Client: The target is a Fis family transcriptional regulator from Actinomycetes.

Target sequence: MPSTLSDSDRTLLDFEARAPRSLGAKEESIRQELGLTPTRYYQRLNLLLESPDALAYAPQLVRRLRALRERG

Starting antibody Fv: VH: EVQLVQSGAEVKKPGASVKVSCKASGYTFTSYAIHWVRQAPGQGLEWIGGILALFDVAFYRRKFQGRVTMTADTSTSTVYMELSSLRSEDTAVYYCARTGDGEHLALEYWGQGTLVTVSS VL: DVQVTQSPSSLSASVGDRVTITCRSSQSLEDSDGNNYLSWYLHKPGKAPQLLIYEASTRASGVPDRFSGSGSGTDFTLTISSLQPEDFATYYCQQNADDPATFGQGTKVEIK

A model of the two together, with the target as the first chain:
Amino acid sequence: MPSTLSDSDRTLLDFEARAPRSLGAKEESIRQELGLTPTRYYQRLNLLLESPDALAYAPQLVRRLRALRERG
Amino acid sequence: EVQLVQSGAEVKKPGASVKVSCKASGYTFTSYAIHWVRQAPGQGLEWIGGILALFDVAFYRRKFQGRVTMTADTSTSTVYMELSSLRSEDTAVYYCARTGDGEHLALEYWGQGTLVTVSS
Amino acid sequence: DVQVTQSPSSLSASVGDRVTITCRSSQSLEDSDGNNYLSWYLHKPGKAPQLLIYEASTRASGVPDRFSGSGSGTDFTLTISSLQPEDFATYYCQQNADDPATFGQGTKVEIK
Repeated sequence: MPSTLSDSDRTLLDFEARAPRSLGAKEESIRQELGLTPTRYYQRLNLLLESPDALAYAPQLVRRLRALRERG
Repeated sequence: EVQLVQSGAEVKKPGASVKVSCKASGYTFTSYAIHWVRQAPGQGLEWIGGILALFDVAFYRRKFQGRVTMTADTSTSTVYMELSSLRSEDTAVYYCARTGDGEHLALEYWGQGTLVTVSS
Repeated sequence: DVQVTQSPSSLSASVGDRVTITCRSSQSLEDSDGNNYLSWYLHKPGKAPQLLIYEASTRASGVPDRFSGSGSGTDFTLTISSLQPEDFATYYCQQNADDPATFGQGTKVEIK
């Protein structure tokens, strides 16, 4: 598995773990803090959920998000 | 194989609403965004919005803000696009499309299209 | 919003011709890593659009190698090296470097 987490992957996971609940505030923070559009942020986050290294790095977050995905 | 199957053609009067469905199969439904694109007669392709079902997040083009709602039903792997306050200018073929594998956001898999006709 | 504009609006060509379509963006589509977020689609009446090229130059799966994309920043080109009868279609570029994603107005390719 080519799955070594980059610094940007870790930053993205850390951001998701602490993100504001308000969607507008979250999207603004995504742009300002991460330099990403919200669409690209969420797509990258979805892809990280496939990574064993992401699970190892942020187990509670990744398990929670994977559980949402598996429910449908 | 990835498939997106849309609901059938609709004929509506001005002022009504339409709800078009897009049933996904062949992949994990919540792993990829579904986008909606339309083409009015004689016009080009126009992006309407998209939805990421896992995060319950929808993004709409500003001109449709307030008239469009995108929802997902994860139990049926189906996305819905509802467009309200219909006008004759909304007559178009409406497509759902999924982003491709990996990080790119290009629209790789497409539904067959749904013709929505708005006429008096 | 980022605008993308195609040229020409239409063209006529014969089977075997080399066809070039350009797409120009109102802003750079290049990110800090050098990725260029410009895609090309083919659309035939009565059929769904088909992705040809993404990230400026990467061919989508199953797309014949006569289709190629090039360019960076604000100027992009789709090239069909030897036009085939099945290539009669309208072609669209799309940027997805910034939200909302936007399409060009289209280029209709007619085969003589």

Consultant: All structures and binding outcomes here are computer predictions, not measurements.

Client: Numbering each chain sequentially, what do heavy-chain L54Y and G102L do?

Consultant: The pair is computed to be unfavorable. In the starting design, Leu54 in CDR-H2 rests against target Leu68 and Arg69, while Gly102 in CDR-H3 grazes target Gln43 and Leu47. The mutant has no reliable modelled arrangement, so crowding by the larger side chains is only a guess.

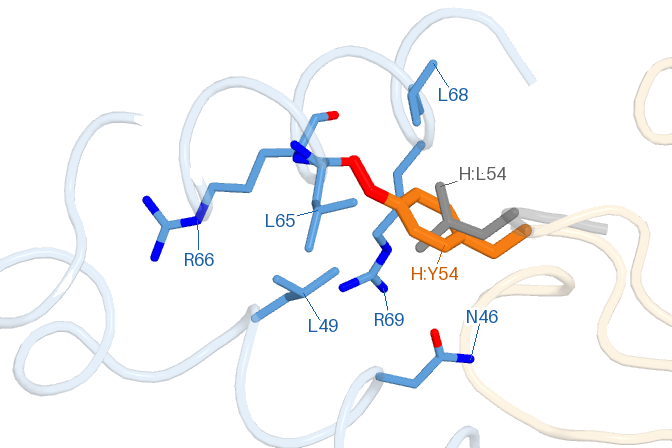
Heavy-chain L54Y is shown with the old side chain gray, the new one orange, and target residues, including Leu68 and Arg69, blue. The close-ups each come from a single predicted structure, whose polar contacts are dashed; the description keeps to bonds found in a majority of the models.

Client: What about heavy-chain S31L with light-chain Y37I?

Consultant: This is also computed to be unfavorable. Ser31 in CDR-H1 makes a backbone hydrogen bond to target Asn46, and Tyr37 in CDR-L1 lies against target Arg40. Aliphatic replacements may suit these polar neighbors poorly, but the mutant cannot be placed with confidence.

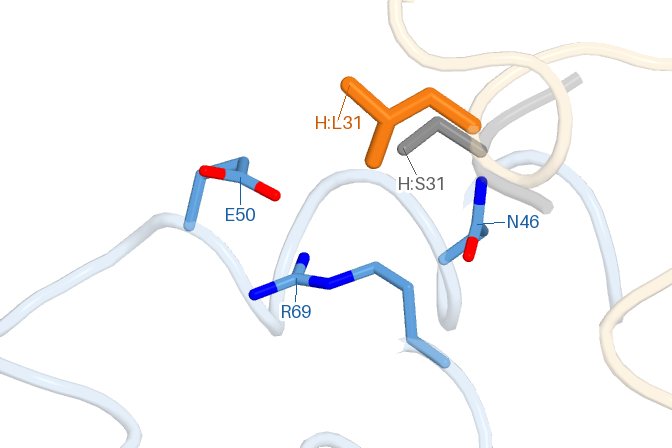
Heavy-chain S31L is shown with target Asn46, Glu50 and Arg69.

Client: And heavy-chain A33W alone?

Consultant: That edit is computed to be favorable, and the mutant becomes the current lead. Ala33 in CDR-H1 hardly reaches target Gln43, whereas tryptophan contacts target Thr39, Tyr42 and Gln43. Its broad ring probably fills empty space along this helix.

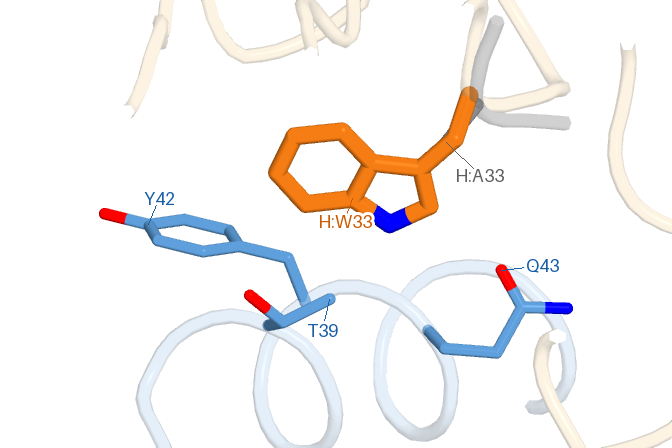
Heavy-chain A33W appears beside target Thr39, Tyr42 and Gln43.

Client: What happens on adding light-chain N96D and A101W?

Consultant: The computed effect is about neutral, so neither CDR-L3 edit is kept. Asp96 retains the backbone hydrogen bond to target Arg40 and adds a salt bridge. Trp101 reaches target Thr39, where alanine had no lasting contact, and light-chain Tyr37 gains a hydrogen bond to target Arg44. These gains leave the flat outcome unexplained.

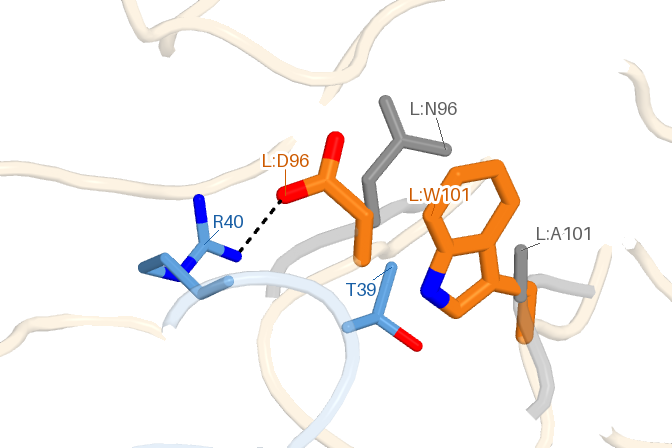
Light-chain N96D and A101W are drawn with target Thr39 and Arg40.

Client: How does heavy-chain G102W fare?

Consultant: It is computed to be unfavorable. In the current lead, the Gly102 backbone hydrogen-bonds to target Gln43. Tryptophan trades that bond for contact with target Leu47, and neighboring heavy-chain Glu103 loses its packing and salt bridge with target Arg44. The bulk may displace the loop.

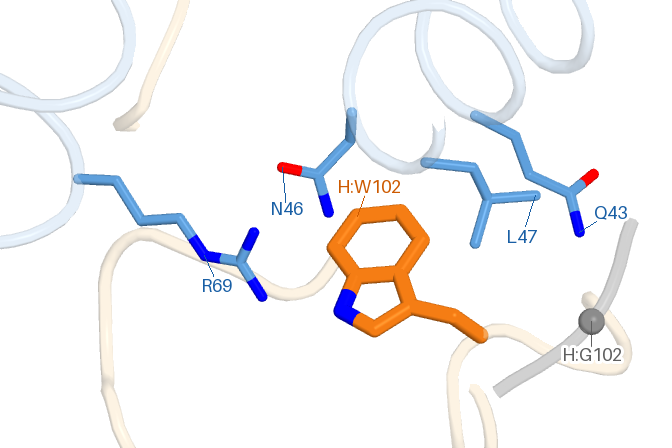
Heavy-chain G102W is shown with target Gln43, Asn46 and Leu47.

Client: What about heavy-chain F55W with light-chain N96E?

Consultant: Together they are computed to be unfavorable. Phe55 in CDR-H2 nestles against target Tyr42, Leu45, Asn46 and Leu65. Tryptophan keeps most of this, hydrogen-bonds to Asn46 and reaches target Glu16, while Glu96 adds a salt bridge to target Arg40. However, heavy-chain Phe59 loses target Tyr42, so the larger ring may disturb nearby packing, though neither edit is isolated.

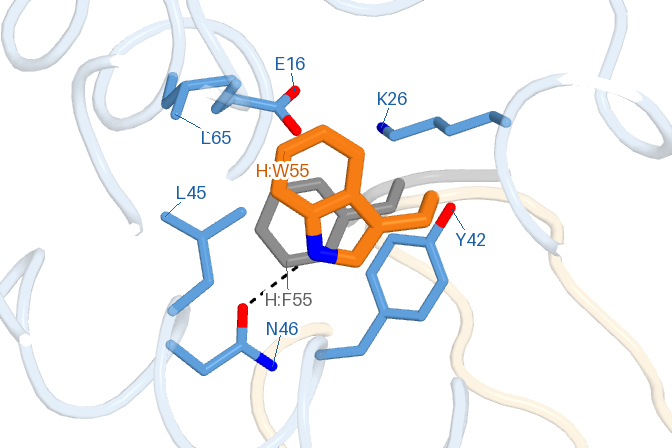
Heavy-chain F55W appears among target Glu16, Tyr42, Leu45, Asn46 and Leu65.

Client: And heavy-chain L54A with light-chain N96D?

Consultant: This mutant is computed to be roughly neutral, and the current lead stands. Ala54 keeps target Arg69 but gives up Leu68, and heavy-chain Trp33 and Phe55 lose some packing. Asp96 again forms a salt bridge with target Arg40, which may offset those losses.

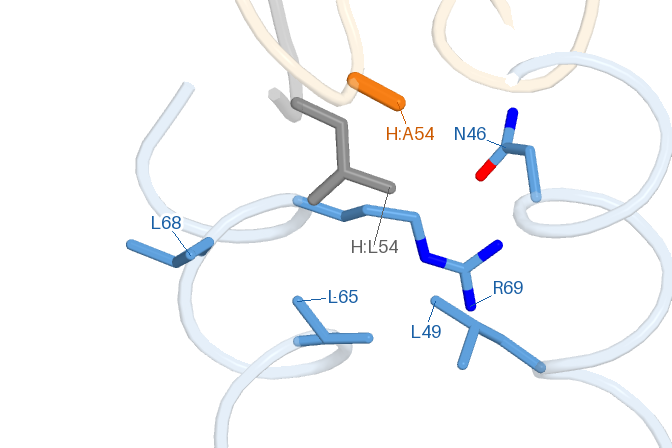
Heavy-chain L54A is drawn with target Leu65, Leu68 and Arg69.

Client: What do heavy-chain L54E and L105K do?

Consultant: They are computed to be strongly unfavorable. Leu54 normally touches target Leu68 and Arg69, and Leu105 in CDR-H3 lies across target Thr39, Arg40 and Gln43. No dependable structure emerges for the mutant. Burying charges may be costly, especially a lysine beside target Arg40.

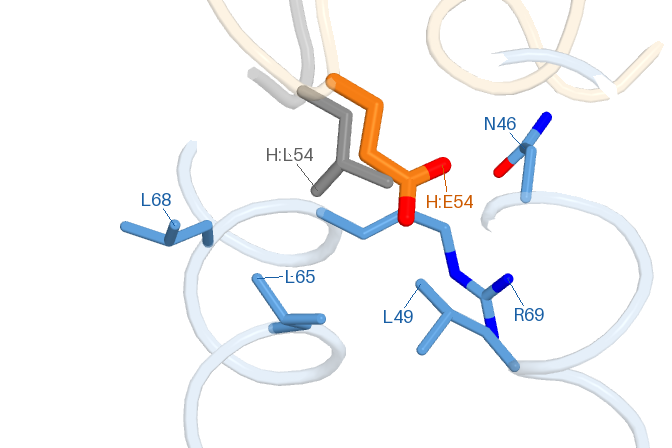
Heavy-chain L54E is shown with target Leu49, Leu68 and Arg69.

Client: How about heavy-chain L54F with light-chain Y37D?

Consultant: The combination is computed to be unfavorable. Phe54 extends leucine's contacts to target Leu49 and Leu65, but heavy-chain Phe55 loses Leu65. Asp37 replaces tyrosine's packing against target Arg40 with a salt bridge. The adjacent phenylalanines may compete for space, or charge may be a poor substitute for the tyrosine ring.

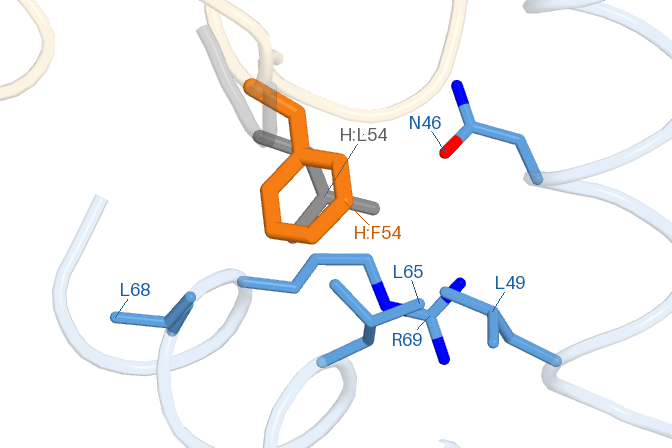
Heavy-chain L54F appears with target Leu49, Leu65, Leu68 and Arg69.

Client: And heavy-chain L105S with light-chain Y37T?

Consultant: A strongly unfavorable change is computed. Leu105 and Tyr37 both press against target Arg40, and small polar replacements plausibly leave it poorly covered. The mutant's placement is too uncertain to describe new contacts.

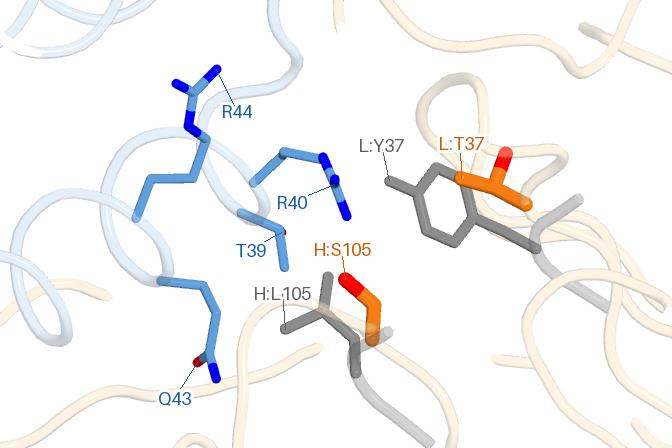
Heavy-chain L105S and light-chain Y37T are shown with target Thr39, Arg40, Gln43 and Arg44.

Client: What if heavy-chain L105S comes with light-chain Y37Q?

Consultant: That too is computed to be strongly unfavorable. Gln37 still lies against target Arg40, but Ser105 only brushes Arg40 and Gln43, and light-chain Asn96 loses its backbone bond to Arg40. New salt bridges from light-chain Asp31 and Asp33 apparently cannot compensate. Losing leucine's packing is a likely cause, though that edit never appears alone.

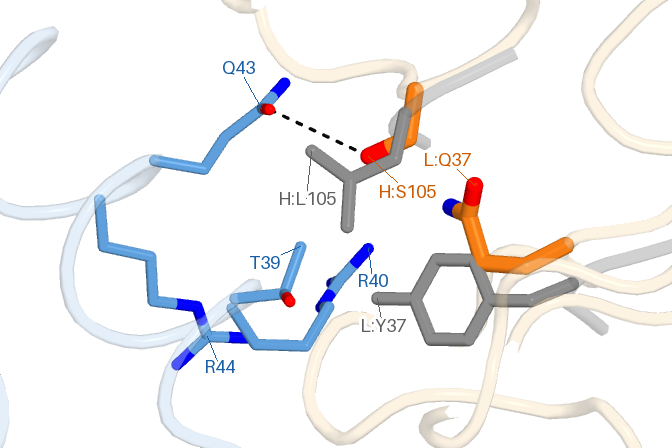
Heavy-chain L105S and light-chain Y37Q are drawn with target Thr39, Arg40, Gln43 and Arg44.

Client: What comes of heavy-chain F29S and S31D?

Consultant: They are computed to be essentially neutral and are not carried forward. Position 29 makes no persistent target contact with either side chain. Asp31 preserves the backbone bond to target Asn46 and adds a salt bridge with target Arg69, whose benefit may be cancelled by the cost of shedding water.

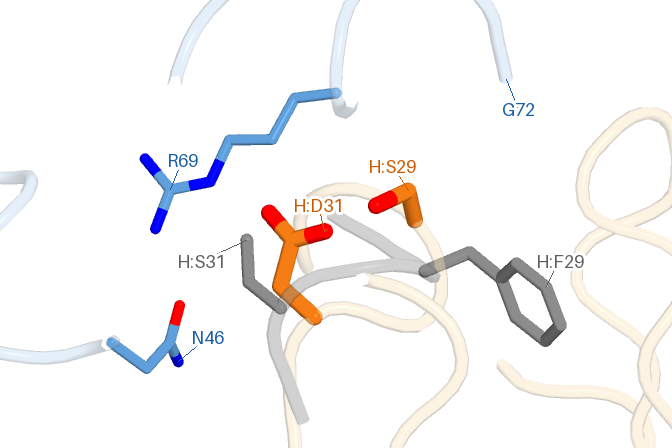
Heavy-chain S31D and F29S appear with target Asn46, Arg69 and Gly72.

Client: And heavy-chain S31R with light-chain N96D?

Consultant: This pair is computed to be favorable, and both edits join heavy-chain A33W in the current lead. Heavy-chain Arg31 keeps serine's backbone bond, adds further hydrogen bonding to target Asn46 and forms a salt bridge with target Glu50, despite approaching the like charge of target Arg69. Asp96 adds its bridge to target Arg40. Earlier mutants containing N96D are neutral, which hints at a role for arginine's reach, but the gain belongs to the pair.

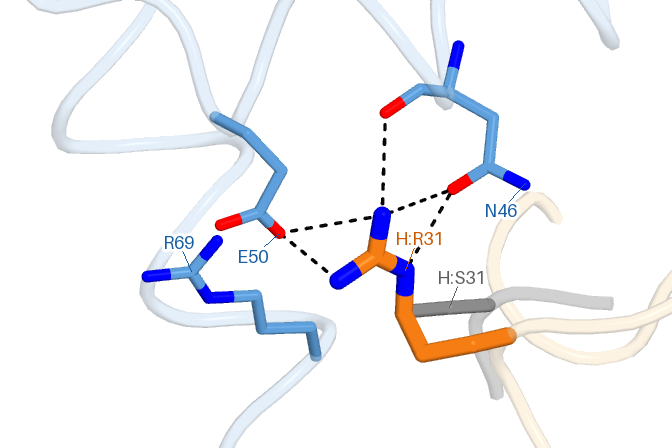
Heavy-chain S31R is shown with target Asn46, Glu50 and Arg69.

Client: How do heavy-chain F59M and light-chain Y37D compare?

Consultant: They are computed to be strongly unfavorable. Phe59 in CDR-H2 spans target Glu27, Pro38 and Tyr42, and methionine loses Glu27. Asp37 again exchanges packing for a salt bridge with target Arg40, while light-chain Asp31 loses its bridge to target Arg44. Removing both aromatic surfaces probably loosens the fit.

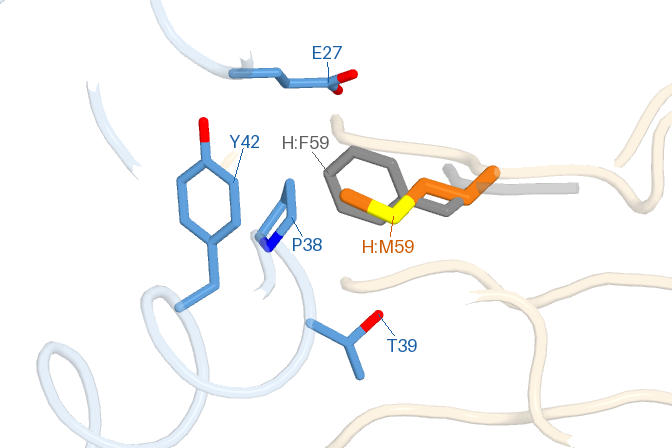
Heavy-chain F59M is drawn with target Glu27, Pro38 and Tyr42.

Client: What about heavy-chain G102A?

Consultant: It is computed to be unfavorable. Alanine retains the backbone bond to target Gln43, but heavy-chain Trp33 loses its own hydrogen bond to that residue, and heavy-chain Glu103 loses its bridge to target Arg44. Tryptophan at 102 breaks the same bridge, suggesting that the loop needs glycine's small size or backbone freedom.

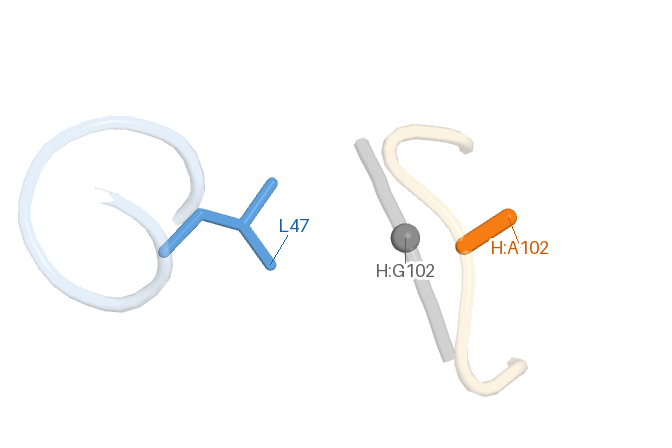
Heavy-chain G102A appears beside target Leu47.

Client: And heavy-chain L54Q with light-chain A101W?

Consultant: The result is computed to be favorable, so both enter the current lead. Gln54 keeps leucine's contacts with target Asn46 and Arg69, exchanges Leu68 for Leu49, and hydrogen-bonds to the backbone of target Leu65. Trp101 meets target Thr39, which alanine does not. Heavy-chain Arg31 also no longer sits close to target Arg69, possibly easing repulsion. A neutral amide may suit this partly polar patch, but the edits' contributions cannot be separated.

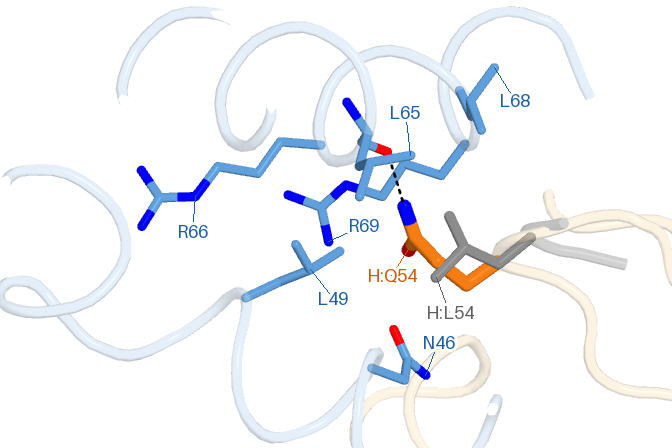
Heavy-chain L54Q is shown with target Asn46, Leu49, Leu65 and Arg69.

Client: Which design ranks highest overall?

Consultant: That last mutant, whose predicted binding is far more favorable than the start's, with a confidently modelled interface. It carries heavy-chain S31R, A33W and L54Q, plus light-chain N96D and A101W.

Its sequence: VH: EVQLVQSGAEVKKPGASVKVSCKASGYTFTRYWIHWVRQAPGQGLEWIGGILAQFDVAFYRRKFQGRVTMTADTSTSTVYMELSSLRSEDTAVYYCARTGDGEHLALEYWGQGTLVTVSS VL: DVQVTQSPSSLSASVGDRVTITCRSSQSLEDSDGNNYLSWYLHKPGKAPQLLIYEASTRASGVPDRFSGSGSGTDFTLTISSLQPEDFATYYCQQDADDPWTFGQGTKVEIK

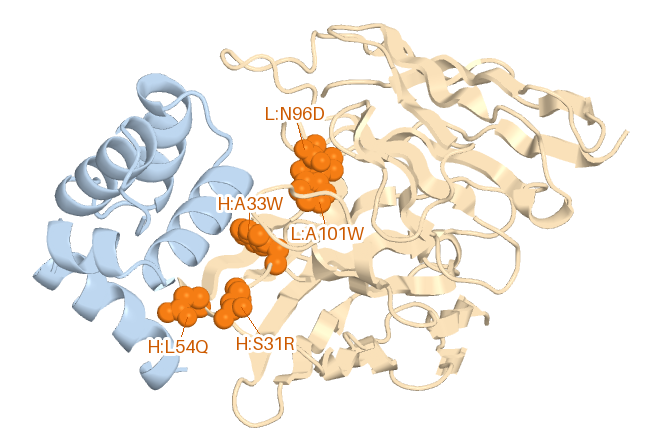
The final complex shows the target in pale blue, the binder in pale orange, and side chains that differ from the start as orange spheres.

Client: What does this target want from a binder?

Consultant: The predictions favor large nonpolar side chains along the target helix bearing Thr39, Tyr42 and Gln43. Heavy-chain Trp33 has the clearest support, as the only favorable edit made alone. Paired edits suggest keeping heavy-chain Phe55 and Phe59 around target Tyr42, and heavy-chain Leu105 and light-chain Tyr37 against target Arg40.

Around that core, they favor complementary charges: heavy-chain Arg31 with target Glu50, heavy-chain Glu103 with target Arg44, light-chain Asp96 with target Arg40, and light-chain Asp98 and Asp99 with the target's own Arg31. Heavy-chain Gln54 and light-chain Trp101 are favored together.

They disfavor enlarging heavy-chain Gly102 and, within the pairs examined, making heavy-chain 105 polar, removing the light-chain Tyr37 ring, or putting an aromatic or acidic residue at heavy-chain 54. An extra salt bridge does not reliably improve predicted binding, especially when it costs close packing.